Designing an antibody Fv against a hydrogenase maturation protease

An arginine at the end of a helix, just before the chain turned into a loop, was the most distinctive residue of this site on the hydrogenase maturation protease from a Chloroflexota bacterium. More arginines and a pair of small alanines lay along the same helix, beside a strand bearing glutamates.

The target sequence was: MTDRVLVVGVGNDLLGDDGFGIVALRRLAARGVPAGVELLETGIAGVALAQELVAGYDAVIVLDAADSGSPPGTLKLLTVDVPDPARLGADERRALMSDMHRAVPSLALVLARALNALPPRVFILGCQPGSTDLGMGLSQPVALAVEAAVERVLEMIHVQGRAEAHPRALVETRA

The starting Fv was: VH: QVQLTESGPGLVAPSQSLSITCTVSGFSLRSSIVHWVRQPPGKGLEWLVVIYFQGRADYNSALKSRLSISKDNSKSQVFLKMNSLQTDDTAMYYCARFDYDDYWGQGTTLTVSS VL: DIELTQSPATLSVTPGDSVSLSCRASQSISKVLHWYQQKSHESPRLLIKYASILDSGIPSRFSGSGSGTDFTLSINSVETEDFGMYFCQQRYDPHLTFGGGTKLEIK

Folding the sequences together gives this model.
Amino acid sequence: MTDRVLVVGVGNDLLGDDGFGIVALRRLAARGVPAGVELLETGIAGVALAQELVAGYDAVIVLDAADSGSPPGTLKLLTVDVPDPARLGADERRALMSDMHRAVPSLALVLARALNALPPRVFILGCQPGSTDLGMGLSQPVALAVEAAVERVLEMIHVQGRAEAHPRALVETRA
Amino acid sequence: QVQLTESGPGLVAPSQSLSITCTVSGFSLRSSIVHWVRQPPGKGLEWLVVIYFQGRADYNSALKSRLSISKDNSKSQVFLKMNSLQTDDTAMYYCARFDYDDYWGQGTTLTVSS
Amino acid sequence: DIELTQSPATLSVTPGDSVSLSCRASQSISKVLHWYQQKSHESPRLLIKYASILDSGIPSRFSGSGSGTDFTLSINSVETEDFGMYFCQQRYDPHLTFGGGTKLEIK
């Protein structure tokens, strides 16, 4: 059985390193992905991601610039456990929505969970930005991280010489 | 089934403009990217341009000043325009989707001649 | 842009011979190099992806190797249907490029 995987690039390529997810997705598309892998480029529109997830996926991989306090260009791969907002108390929902409001992928994932459309496997591959000032182009550390991120995604979806037909859940990786 | 089909004018005079259309089926232009490649008679392959999901593009550096690309996702069509044609622009023009499996159109011949 | 230089320009061989075709990149492209076959009046046909992975339906007499800047396509025991043009393509940089081609012809 071949898994159905969505890879999503999130960000704004007019704001320096906030373009990481967009550039990485475009680079991945140029290399080519196997059948069963769908690509979605989305700026900040979390609803578009949630709507796409309704189509039914076994996994979603989100490519995003994420401030983790690491040196610029640091990659982190996270497996994500998205809470069900219906199972939280009012204070917990309010706190969650406050945090999720500031992060487009998080809001989209919560909406997908509420729509019973969240894939069983959710990954975020985040890159520490160096500069998000107005301007096109990635800083050198983040530009180098794009290549590493693309290689990581290709390994997750088993396109480079592996016999398996679908990605497996992966342990957190430090870049 | 994934298909790409090119259609164009066939013959164009020098200094005029080329407009060719790639019509796709079996996939969405919202979730896939499309390339154009050309091949002059008896010669090699030259990549021209890629159009991304939201309409941004990367162009062959040598041809960038003469190329433009656009698409209409709802019509499943990609449009390539090349200005200031010269006789050495005579070639077979392909649209293609470069995935893990490749999909190429049949190509459309452009002849630039007086 | 990343230049791909193919050599030799022409290989003249007899069916049954084994051959190797070379593609050299002007900078490292990791393993992101693909090989194509093209016969007269046809669209290019993908043979090898990511330097060494056979495309579906390609005979096992084809193989690829290499990484970085130097890549090789090998054909073990050439068959008559293998004559034609062979191109390498890099997809490492968004500005895709092709090599100039190697013609495989009957001696």
């Amino acid at each position: 059985m071949t898994d159905r995987v969505l890879v999503v690039g999130v960000g704004n390529d007019l704001l320096g390193d906030d373009g990481f997810g967009i550039v990485a997705l475009r680079r991945l598309a140029a290399r080519g992905v196997p059948a069963g892998v769908e690509l979605l480029e989305t700026g900040i529109a979390g609803v578009a991601l949630a709507q796409e997830l309704v189509a039914g996926y076994d996994a979603v991989i989100v490519l995003d610039a994420a401030d983790s306090g690491s040196p610029p260009g640091t990659l982190k791969l996270l497996t994500v456990d998205v809470p069900d907002p219906a199972r939280l108390g009012a204070d917990e929902r309010r706190a969650l929505m406050s945090d999720m409001h500031r992060a487009v992928p998080s809001l989209a994932l919560v909406l997908a969970r509420a729509l019973n459309a969240l894939p069983p496997r959710v990954f975020i591959l985040g890159c520490q930005p160096g500069s998000t000032d107005l301007g096109m182009g990635l800083s050198q550390p983040v530009a180098l991280a794009v290549e590493a991120a693309v290689e990581r995604v290709l390994e997750m979806i088993h396109v480079q010489g592996r016999a398996e037909a679908h990605p497996r859940a992966l342990v957190e990786t430090r870049a | 089934q994934v298909q790409l089909t090119e259609s164009g004018p066939g013959l164009v005079a020098p200094s005029q403009s080329l407009s060719i259309t790639c019509t796709v089926s079996g996939f969405s232009l919202r979730s896939s990217i499309v390339h154009w490649v050309r091949q002059p008679p008896g010669k090699g392959l030259e990549w021209l341009v890629v159009i991304y999901f939201q309409g941004r593009a990367d162009y062959n550096s040598a041809l960038k000043s003469r190329l433009s690309i656009s698409k209409d996702n709802s019509k499943s069509q990609v449009f390539l325009k090349m200005n200031s044609l010269q006789t050495d622009d005579t070639a077979m023009y392909y649209c293609a989707r470069f995935d893990y499996d490749d999909y190429w159109g049949q190509g459309t011949t452009l002849t630039v001649s007086s | 842009d990343i230049e791909l230089t193919q050599s030799p320009a022409t290989l003249s061989v007899t069916p049954g011979d084994s051959v190797s075709l070379s593609c050299r990149a002007s900078q490292s492209i990791s393993k992101v190099l693909h090989w194509y076959q093209q016969k007269s009046h046809e669209s290019p046909r993908l043979l090898i992806k990511y330097a060494s992975i056979l495309d579906s339906g390609i005979p096992s007499r084809f193989s690829g190797s290499g990484s970085g800047t130097d890549f090789t396509l090998s054909i073990n025991s050439v068959e008559t249907e293998d004559f034609g043009m062979y191109f390498c393509q890099q997809r490492y940089d968004p500005h895709l490029t092709f090599g100039g081609g190697t013609k495989l012809e009957i001696k």

All structures and effects on binding described here were a computer model's predictions, and none was measured. Numbering runs sequentially along each chain. Binder residues are marked VH or VL, and unmarked residues belong to the target.

In the starting model, that arginine, Arg31, was surrounded by VL Val32, Tyr50 and Arg91. VH Ile33 rested on Ala29 and Ala30, CDR-H2 spanned the helix and the strand, and CDR-H3 followed the loop at Val33. Each step made one mutation in the current lead, the best design up to that point.

With VL Tyr50Leu, the binder was predicted to grip the target far worse. The CDR-L2 tyrosine had hydrogen-bonded to the backbone of Arg31 and Gly32 and leaned on Gln160. The leucine variant gave no reliable bound structure, so it was unclear whether the polar group or the flat ring was missed more.

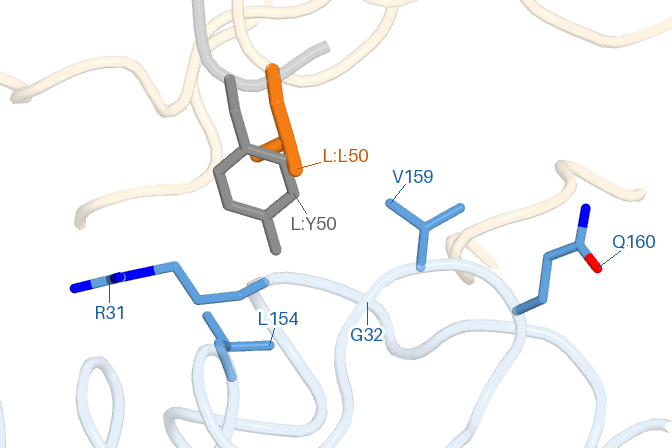
VL Tyr50Leu near Arg31, Gly32 and Gln160, with the old side chain gray, the new one orange and target residues blue. The close-ups each come from a single predicted structure, whose polar contacts are dashed; the text counts only contacts that most of the models share.

Relative to the starting design, VH Ile33Met made the predicted interaction much weaker. The CDR-H1 isoleucine had lain against Ala29 and Ala30, but with methionine the complex could not be placed with confidence. A compact, branched side chain may have suited this flat patch better than a long, flexible one.

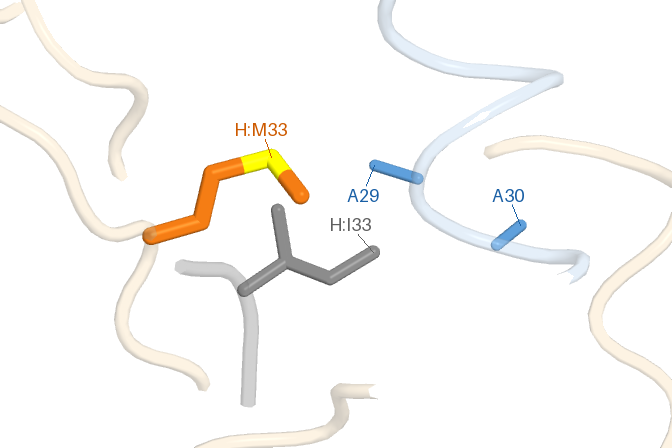
VH Ile33Met beside Ala29 and Ala30.

The VH Tyr52Phe variant was expected to bind more strongly, and became the current lead. Both CDR-H2 rings packed against Arg26, so the local contact did not explain the gain. Elsewhere, VL Asp93 formed a salt bridge with Arg27, VL Pro94 reached Ala30 and the VL Tyr92 backbone bonded to Arg31, while VH Tyr100 lost its hydrogen bond to Val159. The Fv may have settled a little differently.

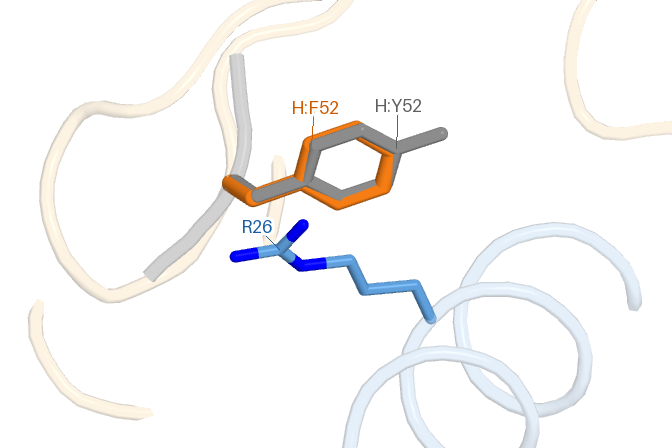
VH Tyr52Phe beside Arg26.

With VH Tyr100Ile, the modelled grip was far worse. The CDR-H3 tyrosine had made a backbone-to-backbone hydrogen bond with Val33 and covered Pro34 and Val159. Isoleucine touched Gly32, Val33 and Pro34, but lost that bond and no longer reached Val159. A broad ring probably fitted against the proline better than a short, branched group.

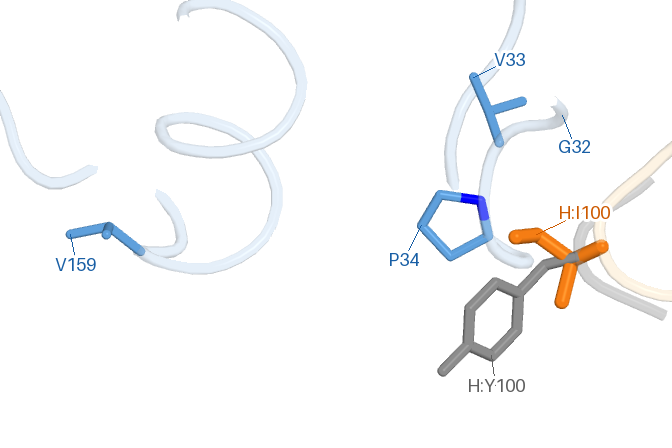
VH Tyr100Ile with Gly32, Val33, Pro34 and Val159.

Compared with the current lead, VH Ser31Ile greatly weakened the computed interaction. The CDR-H1 serine had only grazed Glu38 and Leu39, whereas isoleucine pressed on Glu38. A bulky hydrocarbon there may have shielded the carboxylate from water without offering it a hydrogen bond.

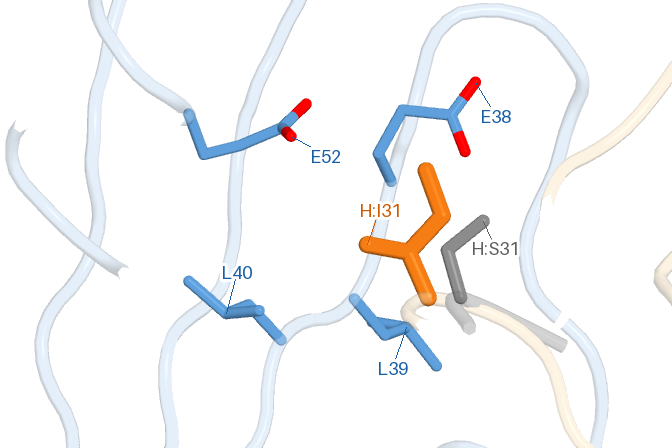
VH Ser31Ile near Glu38 and Leu39.

The VL Tyr92Arg variant was predicted to bind about as strongly, and was not kept. In CDR-L3, arginine preserved the backbone bond to Arg31 and added a salt bridge to the existing packing on Glu147. However, it brought positive charge close to Arg27, and both the VL Asp93 salt bridge and the VH Tyr100 backbone bond disappeared. Gains and losses plausibly cancelled.

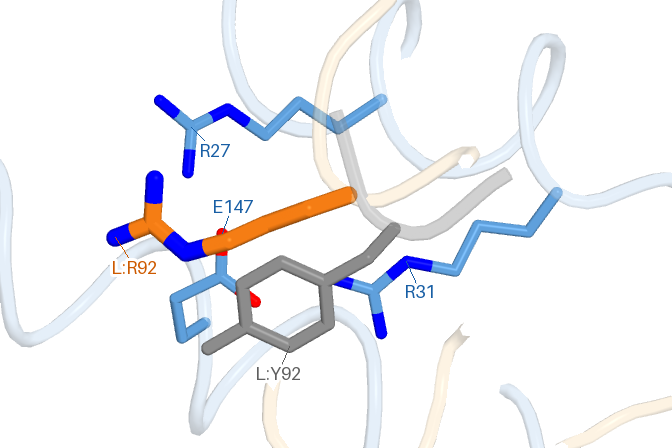
VL Tyr92Arg among Arg27, Arg31 and Glu147.

With VH Phe98Tyr, the binder was expected to hold the target less well. The CDR-H3 phenylalanine had brushed Ala29, Ala30 and Gly32. Tyrosine brushed only Ala29 and Gly32, and VL Arg91 stopped packing on Arg31. Such faint contacts explained little, though the added hydroxyl may have disturbed neighboring binder residues.

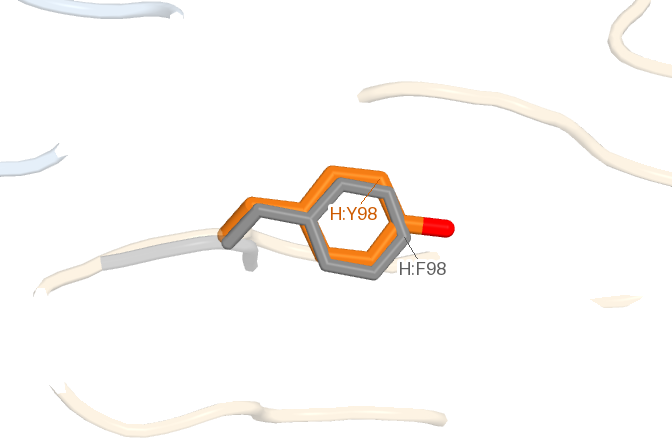
VH Phe98Tyr, with no target residue close enough to be drawn.

VL Leu96Ile left the predicted interaction neither stronger nor weaker, and the current lead stood. The CDR-L3 leucine had only just reached Ala30, and isoleucine made no lasting contact with the target. Neither hydrocarbon appeared to contribute much.

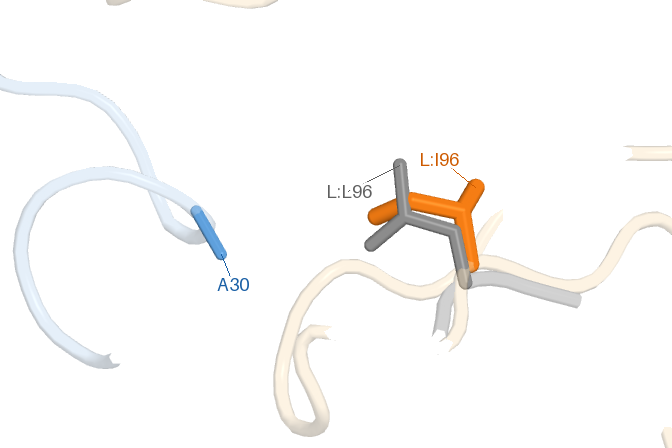
VL Leu96Ile near Ala30.

The VL Leu96His variant bound more strongly in the model and became the current lead. Histidine replaced the glancing contact with a hydrogen bond to the Ala30 backbone, and the VL Tyr92 backbone regained a bond to Arg27. Carbonyls near the end of a helix often lack partners, and histidine could probably supply a donor that leucine and isoleucine did not have.

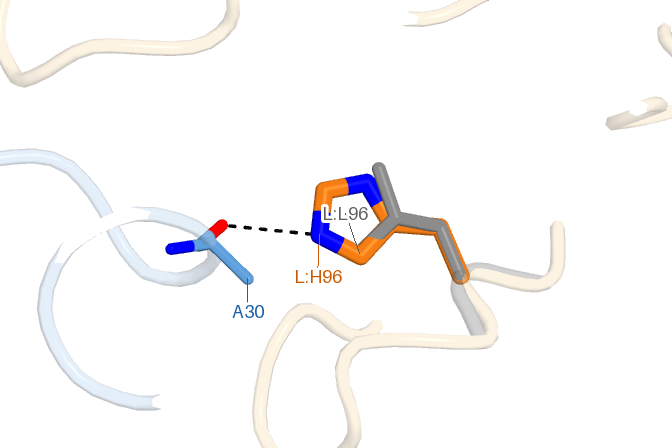
VL Leu96His near Ala30.

With VH Phe53Met, the predicted grip was worse. The CDR-H2 phenylalanine had bridged helix and strand, packing on Leu25, Arg26, Ala29, Leu39 and Glu41. Methionine lost Arg26 and Leu39, while VL Tyr92 lost its bond to Arg27 and its packing on Arg31. The slimmer side chain apparently filled this hollow less completely.

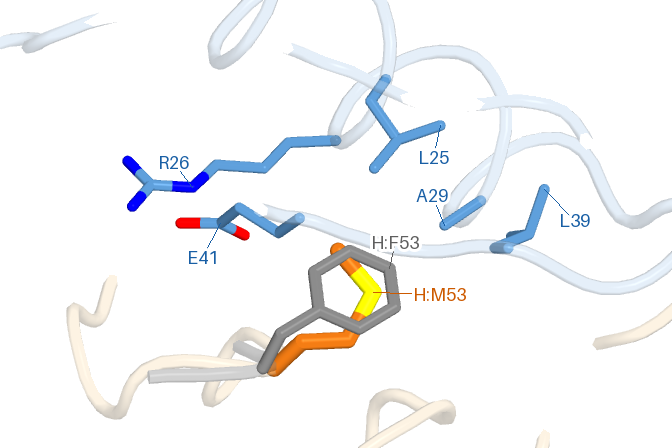
VH Phe53Met among Leu25, Arg26, Ala29, Leu39 and Glu41.

Against the current lead, VL Tyr92His made no clear difference to the computed interaction and was set aside. Histidine kept the backbone bond to Arg27, gave up the contacts with Arg31, and hydrogen-bonded to Glu147 where tyrosine had packed on it. As with arginine, a polar link to Glu147 brought no net benefit.

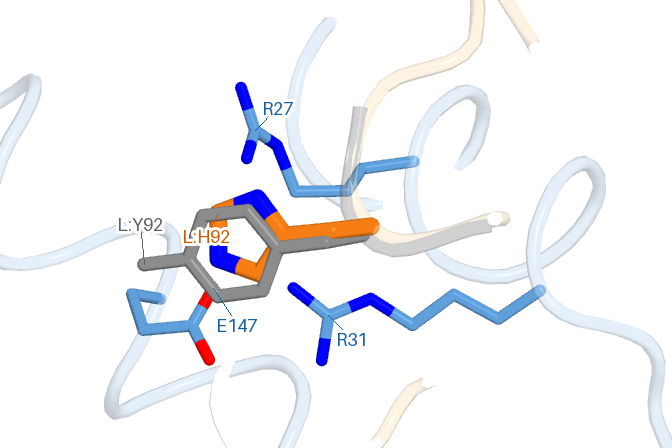
VL Tyr92His among Arg27, Arg31 and Glu147.

The VL Pro94Glu variant was predicted to bind more strongly and took over as the current lead. Glutamate retained the CDR-L3 proline's packing on Arg27 and Ala30, and added both a salt bridge with Arg27 and a hydrogen bond to its backbone. Charge pairing with this arginine-rich helix was the likely benefit, although other contacts shifted too. VH Ser31 bonded to Glu38, VH Asp99 packed on Gly32, and VL Arg91 traded packing on Arg31 for a bond from its own backbone. VH Ile33 let go of Ala30, and VL Tyr50 of Gly32.

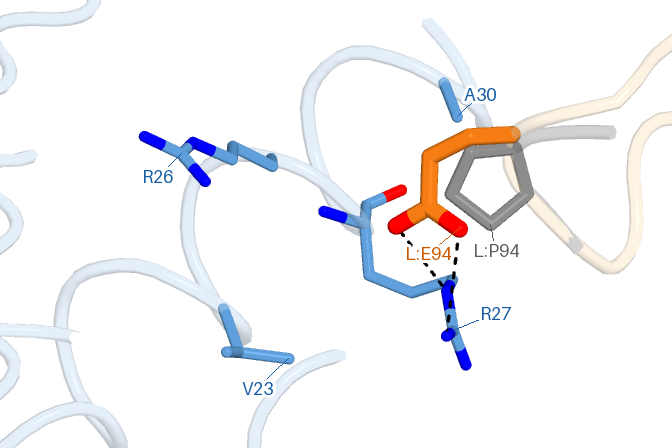
VL Pro94Glu with Val23, Arg26, Arg27 and Ala30.

With VL Ser30Lys, the expected grip was about the same, so serine stayed. This CDR-L1 position had made no steady contact, and lysine reached Glu151 to form a salt bridge. VH Ile33 and VL Tyr50 recovered their lost contacts, but VL Glu94 lost its bond to the Arg27 backbone. A salt bridge at the rim, competing with water, was probably worth little.

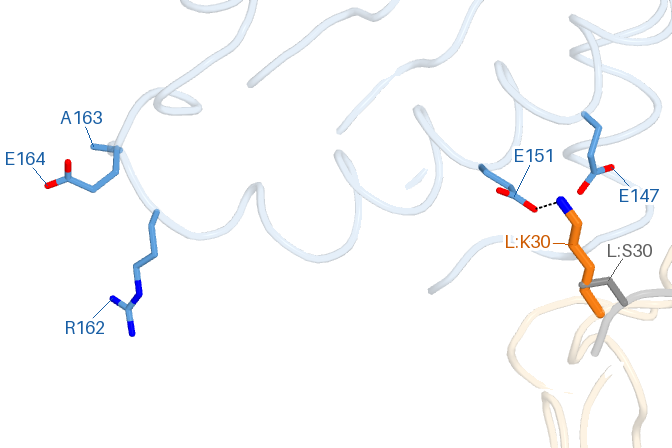
VL Ser30Lys near Glu147 and Glu151.

Relative to the current lead, VH Phe53Trp made the modelled interaction far weaker. Tryptophan touched the same residues as phenylalanine, but VH Ser31 lost its bond to Glu38, VH Gln54 its packing on Glu41, and VH Asp99 its packing on Gly32. New contacts from VL to Gly32, Glu147 and Arg26 did not compensate. The larger ring may have wedged VH away, which, together with the methionine result, suggested a hollow sized for phenylalanine.

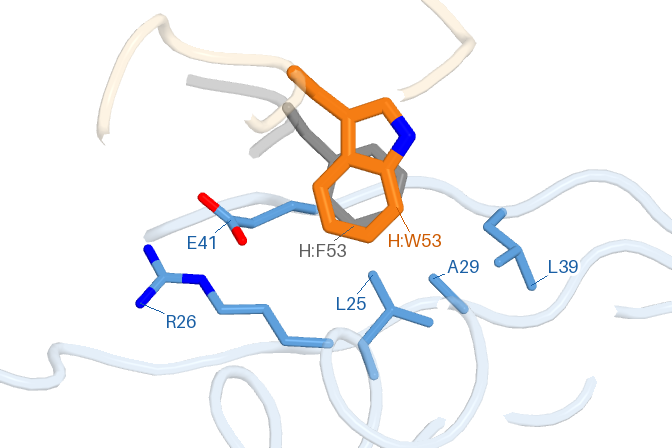
VH Phe53Trp among Leu25, Arg26, Ala29, Leu39 and Glu41.

The VL Arg91Lys variant was expected to bind about as strongly, and was not adopted. The CDR-L3 arginine had bonded to Arg31 through its own backbone, whereas lysine only skimmed Ala30 and Arg31. VH Ile33 regained Ala30, and VH Tyr100 lost its backbone bond to Val33. Neither bond seemed indispensable, which pointed to the missing ring as the main cost of VH Tyr100Ile.

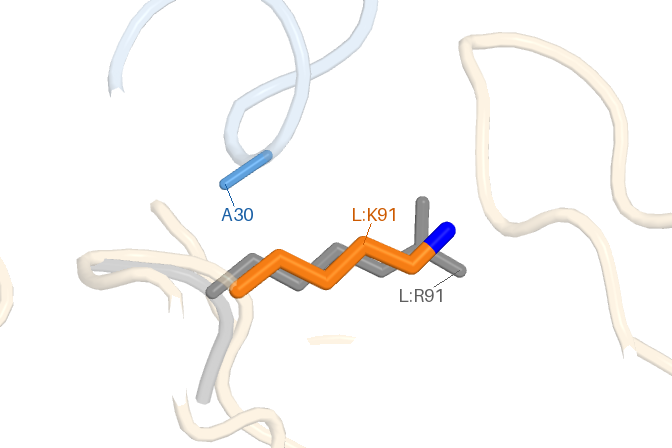
VL Arg91Lys near Ala30.

With VH Phe52Tyr, which restored the original residue, the predicted grip was about the same, and phenylalanine was retained. Either ring again packed on Arg26. The earlier advantage of phenylalanine therefore seemed to depend on the rest of the binder, which had since changed in CDR-L3.

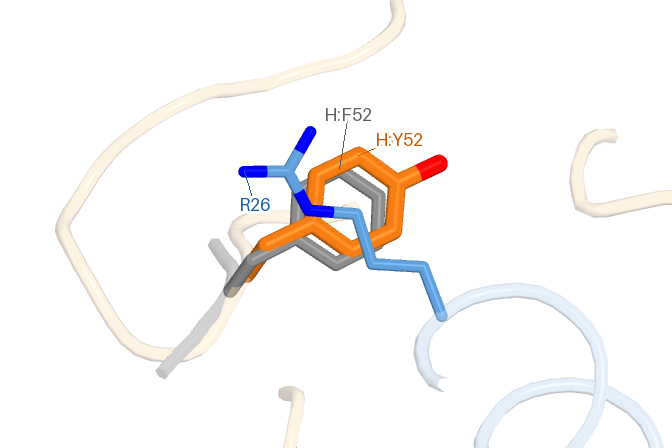
VH Phe52Tyr beside Arg26.

VL Tyr50His made the computed interaction neither stronger nor weaker, and the current lead was unchanged. Tyrosine had hydrogen-bonded to the Arg31 backbone, while histidine made only slight contact with that residue. The bond was thus dispensable in this design. A flat, polar ring may have sufficed where leucine had not, though leucine was tested in the starting design, whose interface may have been less forgiving.

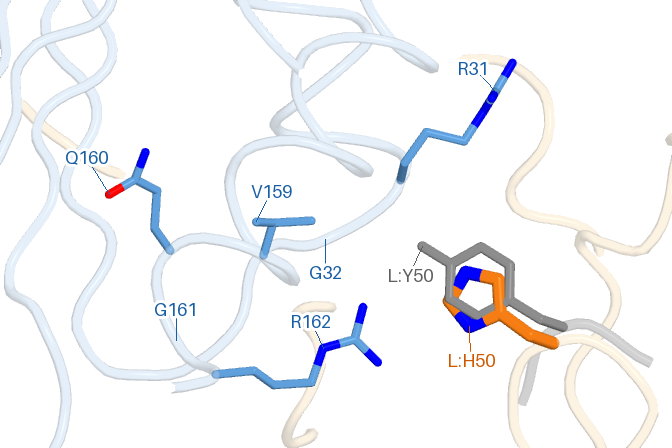
VL Tyr50His near Arg31, Gly32, Val159 and Gln160.

The best design overall carried VH Tyr52Phe, VL Leu96His and VL Pro94Glu. It was predicted to bind far better than the starting Fv, and its interface was modelled with confidence.

Its sequences were: VH: QVQLTESGPGLVAPSQSLSITCTVSGFSLRSSIVHWVRQPPGKGLEWLVVIFFQGRADYNSALKSRLSISKDNSKSQVFLKMNSLQTDDTAMYYCARFDYDDYWGQGTTLTVSS VL: DIELTQSPATLSVTPGDSVSLSCRASQSISKVLHWYQQKSHESPRLLIKYASILDSGIPSRFSGSGSGTDFTLSINSVETEDFGMYFCQQRYDEHHTFGGGTKLEIK

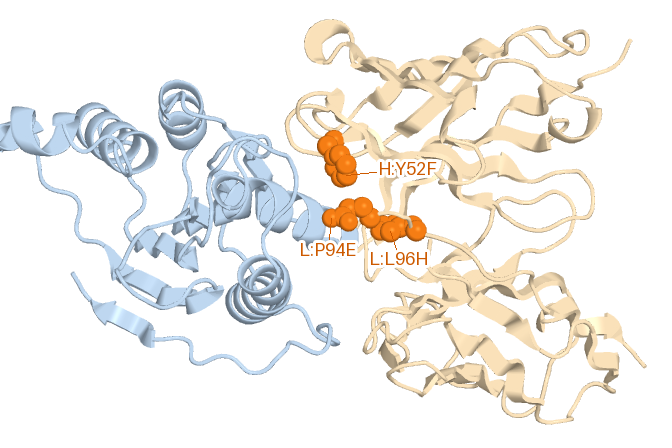
The final complex, with the target pale blue, the binder pale orange and the side chains that differ from the start as orange spheres.

For this target, the predictions favored closely fitted nonpolar contacts from VH: phenylalanine at 53 between helix and strand, isoleucine at 33 against Ala29, tyrosine at 100 over Val33 and Pro34, and either phenylalanine or tyrosine at 52 against Arg26. From VL they favored polar partners for the helix, namely glutamate at 94 for Arg27 and a hydrogen-bond donor such as histidine at 96 for the Ala30 backbone. VL 50 accepted tyrosine or histidine beside Arg31, while VL 30, 91 and 92 tolerated the alternatives tried, with no predicted gain from new polar links to Glu147 or Glu151. The predictions argued against a slimmer or larger side chain at VH 53, methionine at VH 33, hydrophobic bulk at VH 31 next to Glu38, a hydroxyl on the ring at VH 98, and aliphatic replacements for the rings at VH 100 and VL 50.